# Redesigning a nanobody against a Paenibacillus phosphotransferase-family protein

The starting design was a 122-residue nanobody, modelled against a mostly helical patch on a phosphotransferase enzyme family protein from an unclassified Paenibacillus. Every structure and outcome here comes from computer prediction rather than an assay.

Target sequence: MSDVLSYGRTVGEISFALQQFESDSVDVAYPAIAFHDFYNLHSLSNQTKINEFLVCPPFEIDAEQIAVLQGYYECGFNRAPELNVLPKQMVHHDILVFNLLIDPQSREMSGVLDFDFAARDIRIWELSICLNHLLQHEDQTLTKVELFLDEYRKNMRLTRAEIDWIPYTMQLYYVSLLSIYIGQHLAGRNIASYFQLMLKQLMIRKEWMERNQHEFVEMLYSKCL

Starting nanobody: QVQLQESGGGLVQAGGSLRLSCAASGTTSNILSTGWYRQAPGKERELVASIDILGDTKYADSVKGRFTISRDNAKNTVYLQMNSLKPEDTAVYYCAVETLLPGIRPREETYWGQGTQVTVSS

Predicted structure:
């Protein structure tokens, strides 16, 4: 309960700070990326290599799940121009509880780790990534989302267009990770279990959106417009 | 966070059987593998058997053919069936899960149970 509030506050504060940082980037050059640009996230996993992997996987993958994943690649690629016009700022891309330092006395964030992936991108990637981490529990997850957003909104507001895209970017997150993992496989790393687990998470999120998207989007409008 | 509840240990005579259970709760959708480890007094903890998300199993040479690891996904429970027990199998048996922290650089985290005593008398 209190961890969710602290996480929401921290993510909001980081997002606001990174928004201000963009004007002062003289000494540190961060690249611009589009995290939904699946074929360019890892140097070894271009479109040809990803397509070859999905047609003839090097380990057993459920054929229905491959077909669903192929659909996300096609749709996400075709709709990328619509995403590319959304508001941008510096985005951390990896704000997980384990990347946060907590002051044991104040119980407040004292630092953030792992800025290796910080880049200018559409800003809803930060919120989309963090919301996925909240939704990994088996309980009533909309209550946790509400608590998170009550703190997040203290520092951040979103446009309606951004909110309309968040359900989809939350699903595309896993496609982006899988694209990177395919590149790691091509570099000789054993990623079979990681791939299966993230593909499972995509399926879980897809089903969750089928059931909850209306209420979830209405909550985002209520909390974050 | 994953919480593990072990059960099924106890005292058994040589040649007997026990079935250990490890029930996982909490954030179980991120579990990559579950394993049983054992530690006798004064010795280092050693892997006994493991099963990963793909269903692939591994066994220590000393238990191969006698122990069987299995998983019930509906109950989030992993079992270790231990047959033809020997006094050398006497140890505290620990369940451990490896979880995946999702991210661009995936990270594994290990959670341990409290352990259950298995004693094989001759």
């Amino acid at each position: 309960m209190s961890d969710v509030l602290s996480y929401g506050r921290t993510v909001g504060e980081i997002s606001f700070a990174l928004q201000q940082f963009e004007s002062d980037s003289v000494d540190v050059a961060y690249p611009a990326i589009a995290f939904h640009d699946f074929y360019n996230l890892h140097s070894l996993s271009n479109q040809t290599k990803i397509n070859e992997f999905l047609v003839c996987p090097p380990f057993e993958i459920d054929a229905e799940q491959i077909a669903v994943l192929q659909g996300y690649y096609e749709c996400g690629f075709n709709r990328a121009p619509e995403l590319n016009v959304l508001p941008k700022q510096m985005v951390h891309h990896d704000i997980l509880v384990f990347n946060l330092l907590i002051d044991p006395q104040s119980r407040e964030m004292s630092g953030v780790l792992d800025f290796d992936f910080a880049a200018r991108d559409i800003r809803i990637w930060e919120l989309s990534i963090c919301l996925n981490h909240l939704l990994q529990h088996e309980d009533q997850t909309l209550t946790k989302v509400e608590l998170f957003l009550d703190e997040y909104r203290k520092n951040m507001r979103l446009t309606r267009a951004e909110i309309d895209w968040i359900p989809y970017t939350m699903q595309l997150y896993y496609v982006s990770l899988l694209s990177i993992y395919i590149g790691q496989h091509l570099a000789g790393r054993n990623i079979a279990s990681y791939f299966q687990l993230m593909l499972k998470q995509l399926m879980i999120r897809k089903e969750w959106m089928e059931r909850n998207q209306h209420e979830f989007v209405e909550m985002l409008y209520s909390k974050c417009l | 966070q994953v919480q593990l509840q072990e059960s099924g240990g106890g005292l058994v005579q040589a040649g007997g059987s026990l079935r250990l259970s490890c029930a996982a709760s909490g954030t179980t959708s991120n579990i990559l593998s579950t394993g049983w480890y054992r530690q006798a007094p004064g010795k280092e903890r050693e892997l006994v058997a493991s099963i990963d998300i793909l269903g692939d199993t591994k066994y220590a040479d000393s238990v191969k053919g006698r122990f069987t690891i299995s998983r019930d996904n509906a109950k989030n429970t992993v079992y270790l069936q231990m047959n033809s027990l020997k006094p050398e199998d006497t140890a505290v048996y620990y369940c451990a899960v490896e979880t995946l922290l999702p991210g661009i650089r995936p990270r594994e985290e290990t959670y341990w149970g409290q352990g259950t005593q298995v004693t094989v008398s001759s």

Numbering runs sequentially along each chain, with no antibody scheme. The nanobody's CDR1 hydrogen-bonded to target residues 136–138 and Q201. Its L32, I53 and L100 gathered around the target's L197, while CDR3 reached across the target's Y181 to F117 and D116.

## L54F/G103L/P106D/Y111F

Flagging L54F/G103L/P106D/Y111F: probably far looser than the starting design. No reliable pose emerged. Originally, the binder's G103 backbone had hydrogen-bonded to target Y181, and P106 had rested against target Y181 and Y194. Leucine may have crowded the loop, and aspartate put a charge beside aromatic rings, but the four substitutions cannot be separated.

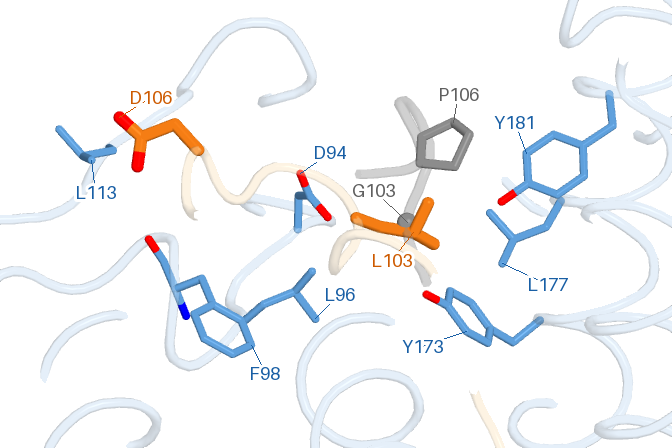
G103L and P106D laid onto the earlier pose near target Y173, L177 and Y181, with old side chains gray, new ones orange and target residues blue. In every panel, a dashed line is a polar contact in that particular model; the text counts only contacts that most of the models share.

## I53F/L101M

My read on I53F/L101M: probably a gain in affinity. Binder I53 had touched target S193 and L197; phenylalanine lay against Q196 and L197, perhaps covering that helix better with its broad ring. M101 lost leucine's contact with target F98, while the binder's I104 backbone gained a hydrogen bond to target Q184. Both substitutions went into the new running best.

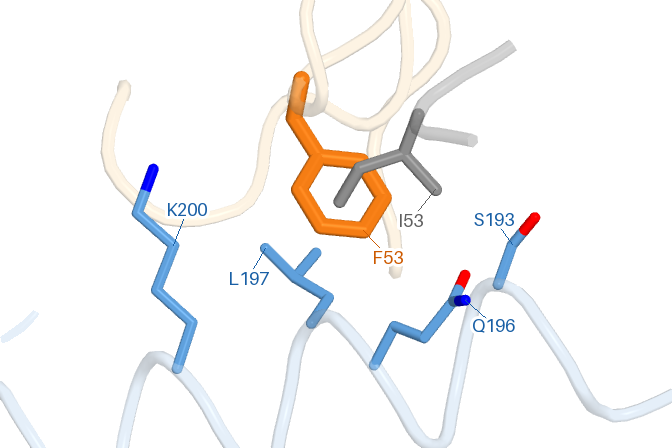
I53F beside target S193, Q196, L197 and K200.

## I31L/P102S

The I31L/P102S variant was predicted to lose much of its affinity. Binder residue 31 had only grazed the target, and S102 still touched target M198 as proline had. However, CDR1 lost hydrogen bonds to target Q136, E138 and Q201. Either substitution may have altered loop shape, and neither was kept.

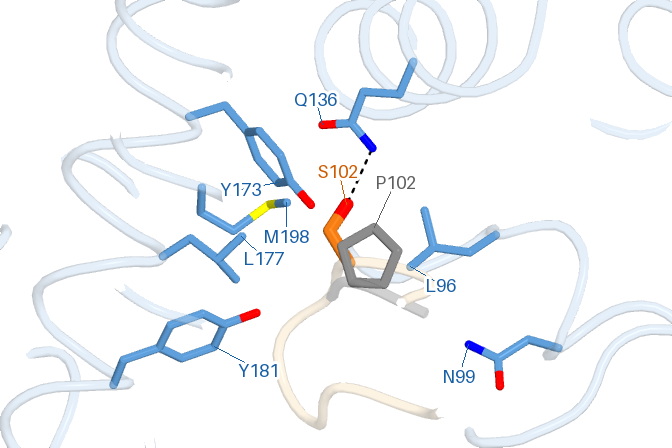
P102S near target Q136, Y181 and M198.

## F53Y/L100I

F53Y/L100I came out probably looser than the running best. The tyrosine hydrogen-bonded to target Q196 but left L197, and I100 touched target S193 instead of M198. The backbone bond to target Q184 also went. New polar contacts apparently did not make up for these losses.

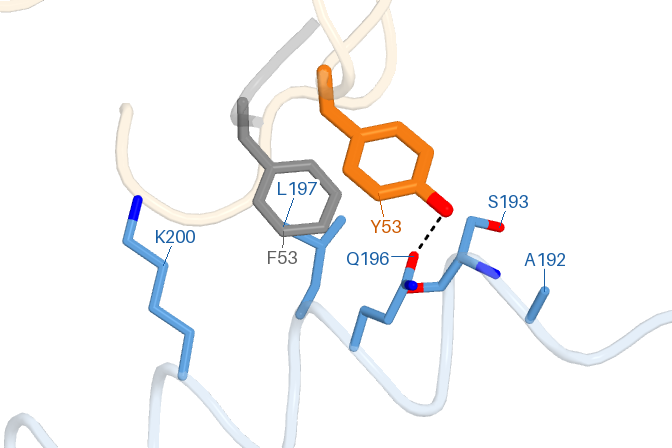
F53Y beside target S193, Q196 and L197.

## T27D/I104P

I read T27D/I104P as a probable gain in affinity. Binder T27 had by now been resting against target Q136; aspartate hydrogen-bonded to H137, a natural partner for a carboxylate. P104 gave up isoleucine's contacts with target F35 and I180, met D94, and kept both F117 and the backbone bond to Q184. Proline may have stiffened the loop usefully, though the credit cannot be divided. The pair joined the running best.

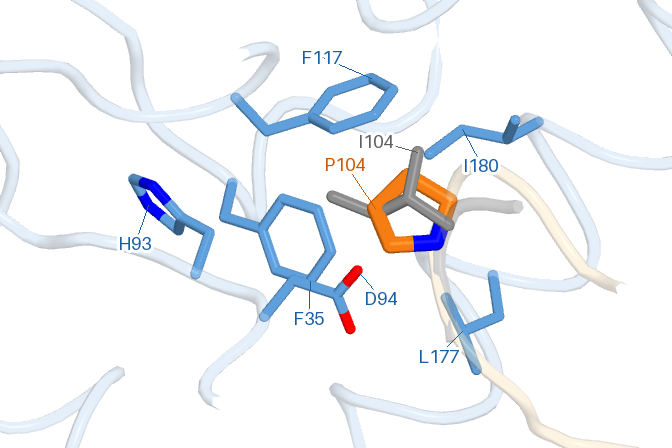
I104P among target F35, D94, F117 and I180.

## S33T/R107F

The S33T/R107F variant was expected to keep about the same affinity. Neither original residue had a steady target contact, and T33 made none. The new phenylalanine reached target F98 without evident benefit, so the running best stood.

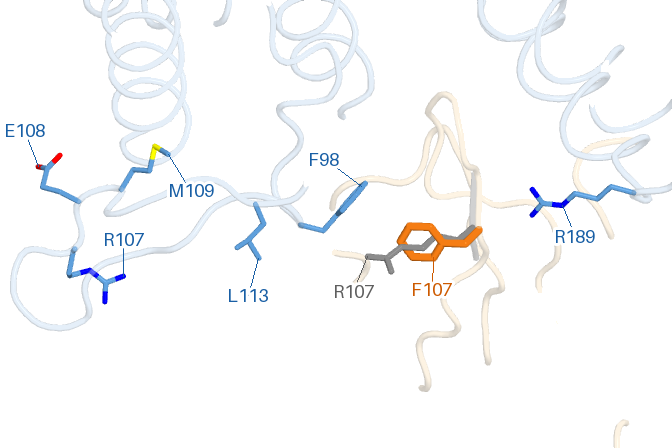
R107F near target F98, L113 and R189.

## R107F/E109R

Flagging R107F/E109R: probably looser than the running best. Both binder positions went from no steady contact to touching target F98. The contacts do not explain the decline, but reaching F98 was evidently not enough.

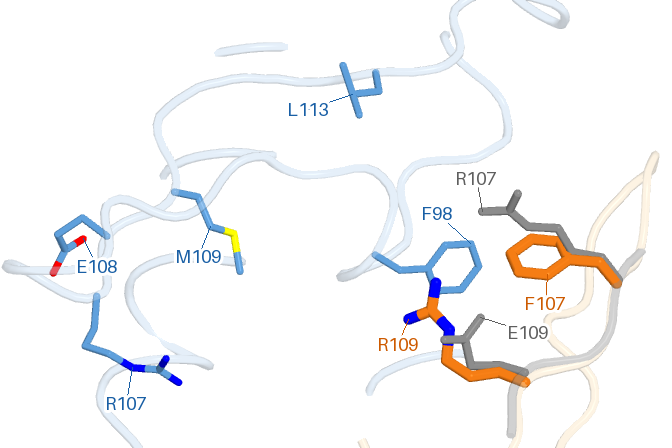
R107F and E109R near target F98 and L113.

## S29E/I31F/L100F/P102F

My read on S29E/I31F/L100F/P102F: probably a large loss in affinity. Binder S29 had hydrogen-bonded to the target's Q136 backbone and, through its own backbone, to Q201. Glutamate kept neither bond. F31 stayed marginal, while F100 and F102 touched more of the target than their predecessors, adding Y181 and Q201 among others. The extra bulk did not rescue the design and may have displaced CDR1.

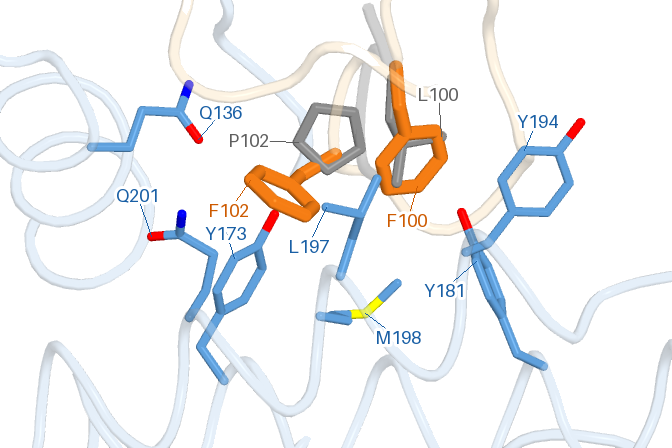
P102F and L100F near target Y181, Y194, L197 and M198.

## D27T/F53I/M101F/R107L

The D27T/F53I/M101F/R107L variant was predicted to bind far more weakly. Restoring threonine cost the hydrogen bond to target H137, and restoring isoleucine cost the contact with Q196. F101 lost target F98, which M101 had touched in the running best, and L107 made no steady contact. The pose also shifted, separating binder L100 from target M198.

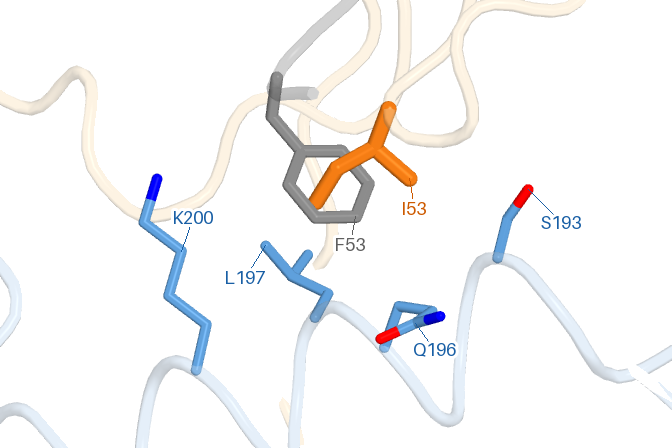
F53I beside target S193, Q196 and L197.

## S29A/N30F/F53R/L100G

S29A/N30F/F53R/L100G came out probably far looser than the running best. The hydrogen bonds from binder S29 and N30 to target Q136 and Q201 disappeared. R53 brought a positive charge close to the target's K200, a likely repulsion, and glycine removed the side chain that had covered target Y194, L197 and M198. Any of these could have hurt.

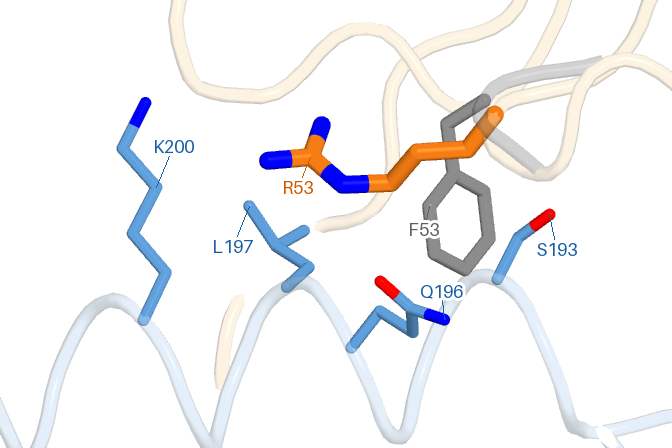
F53R near target L197 and K200, with the old binder laid onto the new pose.

## S29A/L100G

I read S29A/L100G as a probable large loss in affinity. These two substitutions were thus sufficient without N30F or F53R. Alanine lacked the hydroxyl that had held the target's Q136 backbone, and glycine only skimmed target Y194 and L197. Binder R107 gained salt bridges to target D94 and D114, which did not compensate.

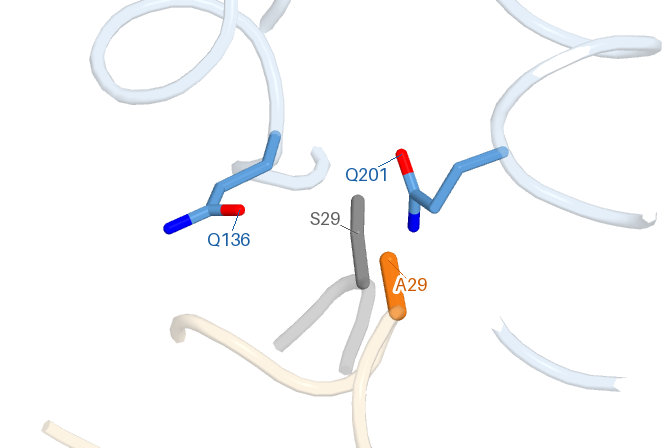
S29A beside target Q136 and Q201.

## T28I/S33T/T99V/R107F

The T28I/S33T/T99V/R107F variant was predicted to gain affinity. None of these binder positions had a steady target contact before, and afterwards F107 merely brushed target Y194, so contacts do not explain the result. Since S33T/R107F alone had been neutral, T28I or T99V probably contributed, perhaps by supporting loop shape. All four entered the running best.

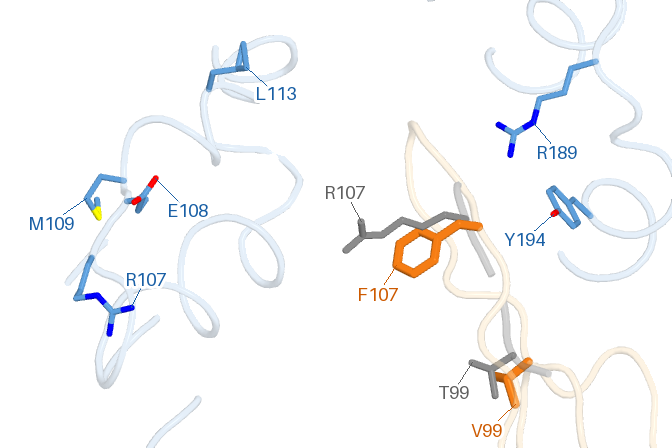
R107F and T99V near target L113, R189 and Y194.

## D52N/E109R

Flagging D52N/E109R: probably indistinguishable from the running best. Neither binder position engaged the target steadily before or after, which may be why the change in charge mattered little. The pair was not kept.

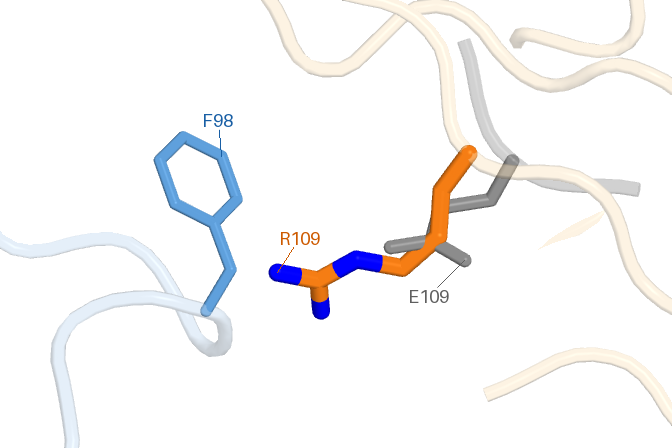
E109R near target F98.

## L100R/G103M

My read on L100R/G103M: probably a large loss in affinity. The model could not place this binder with confidence. Arginine brought a charge where leucine had met the largely nonpolar target residues Y194, L197 and M198, and methionine added bulk where glycine had bonded to target Y181. Either could have spoiled the fit.

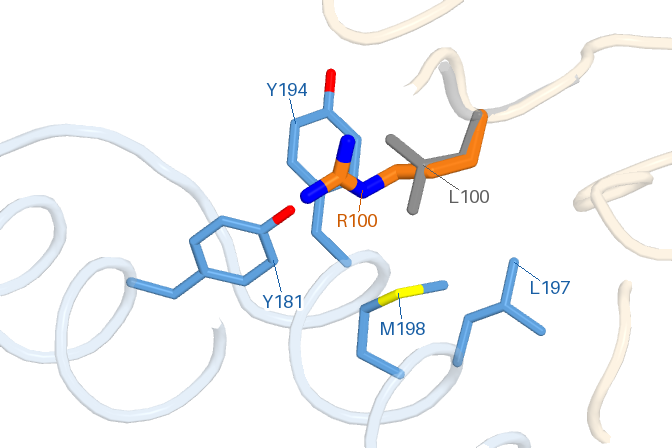
L100R laid onto the earlier pose among target Y181, Y194, L197 and M198.

## G26D/I28N/L32Y/G103R

The G26D/I28N/L32Y/G103R variant was expected to lose much of its affinity. Its pose was too uncertain to give contacts. Binder G26 and I28 had been peripheral, whereas L32 had sat against target S193, Y194 and L197. Tyrosine may have been too large there, as may arginine at 103.

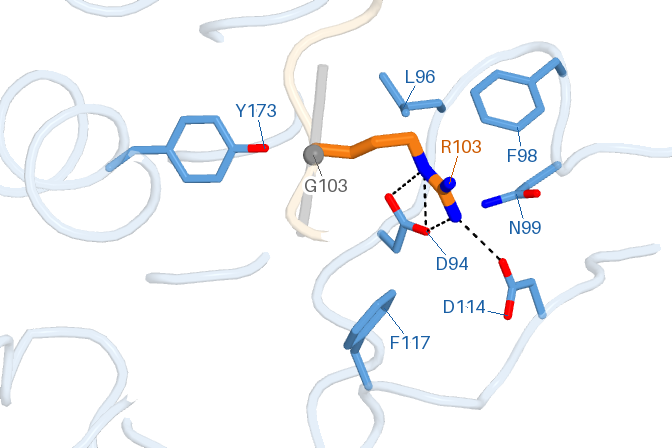
G103R near target D94, D114, F117 and Y173.

## D27T/F53I

D27T/F53I came out probably far looser than the running best. T27 traded the hydrogen bond to target H137 for a backbone bond to E138, and I53 again lost target Q196. Binder L100 also slipped off target M198. These two reversions were enough on their own, which supports D27 and F53 as a pair without saying which mattered more.

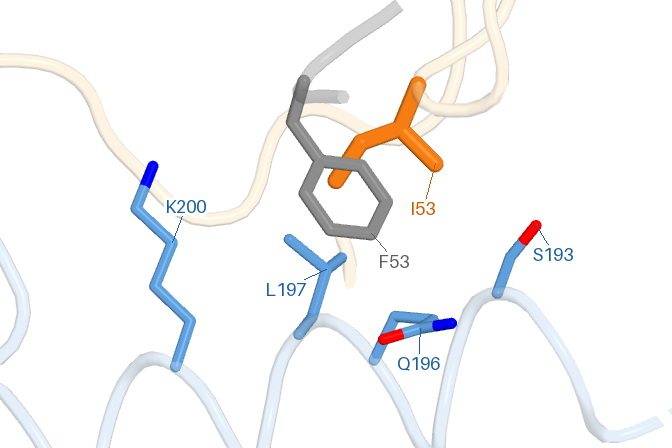
F53I near target Q196, L197 and K200.

## N30Y/G103W

I read N30Y/G103W as a probable large loss in affinity. No dependable pose was found. Binder N30 had hydrogen-bonded to target Q136 and Q201, a role that much longer tyrosine may not fill. Every replacement of G103 had now left the pose unresolved, suggesting a need for glycine's size or backbone flexibility, although none was tested alone.

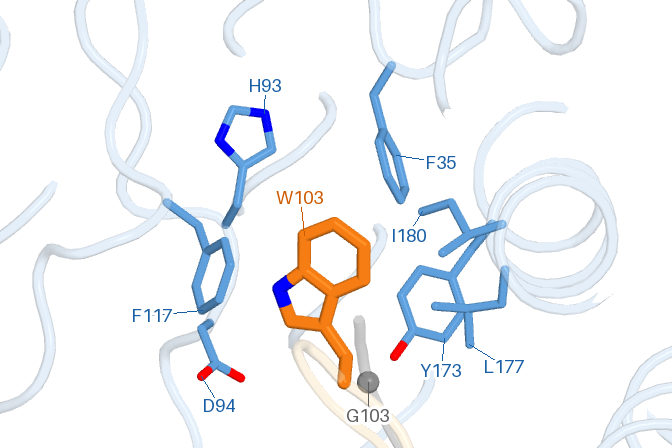
G103W near target F35, F117, L177 and I180.

## What this target wants

The best design overall came from T28I/S33T/T99V/R107F and also carried I53F/L101M and T27D/I104P. It had a confidently modelled interface and was predicted to bind far better than the start.

Final nanobody: QVQLQESGGGLVQAGGSLRLSCAASGDISNILTTGWYRQAPGKERELVASIDFLGDTKYADSVKGRFTISRDNAKNTVYLQMNSLKPEDTAVYYCAVEVLMPGPRPFEETYWGQGTQVTVSS

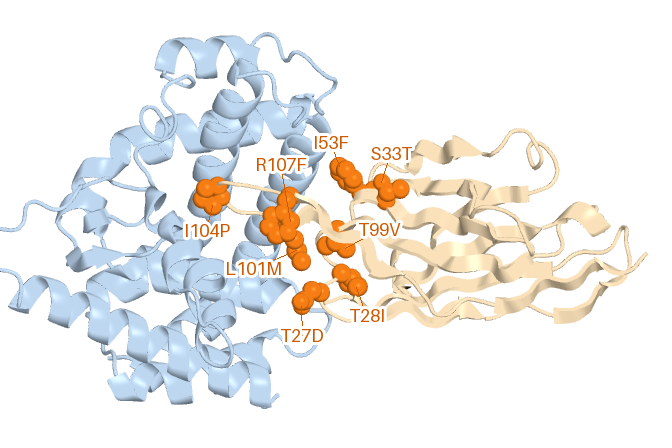
The final complex, with the target pale blue, the binder pale orange and side chains that differ from the start as orange spheres.

The predictions favor nonpolar cover for the target's helix around Y194, L197 and M198, supplied by binder L32, F53, L100 and P102. Beside it, they favor short polar side chains in CDR1: D27 for target H137, and S29 and N30 for target Q136 and Q201.

In CDR3, they favor G103 and P104, whose backbones bonded to target Y181 and Q184. Binder R105 paired with target D114 and D116, E108 bonded to Y194, and P106 lay against Y181, R189 and Y194, though R105 and E108 were never varied.

The models argue against any bulky side chain at binder position 103, replacing L100, giving up CDR1's hydrogen bonds, or placing positive charge near target K200. Most of this evidence came from combined substitutions, and extra contacts alone did not reliably improve predicted binding.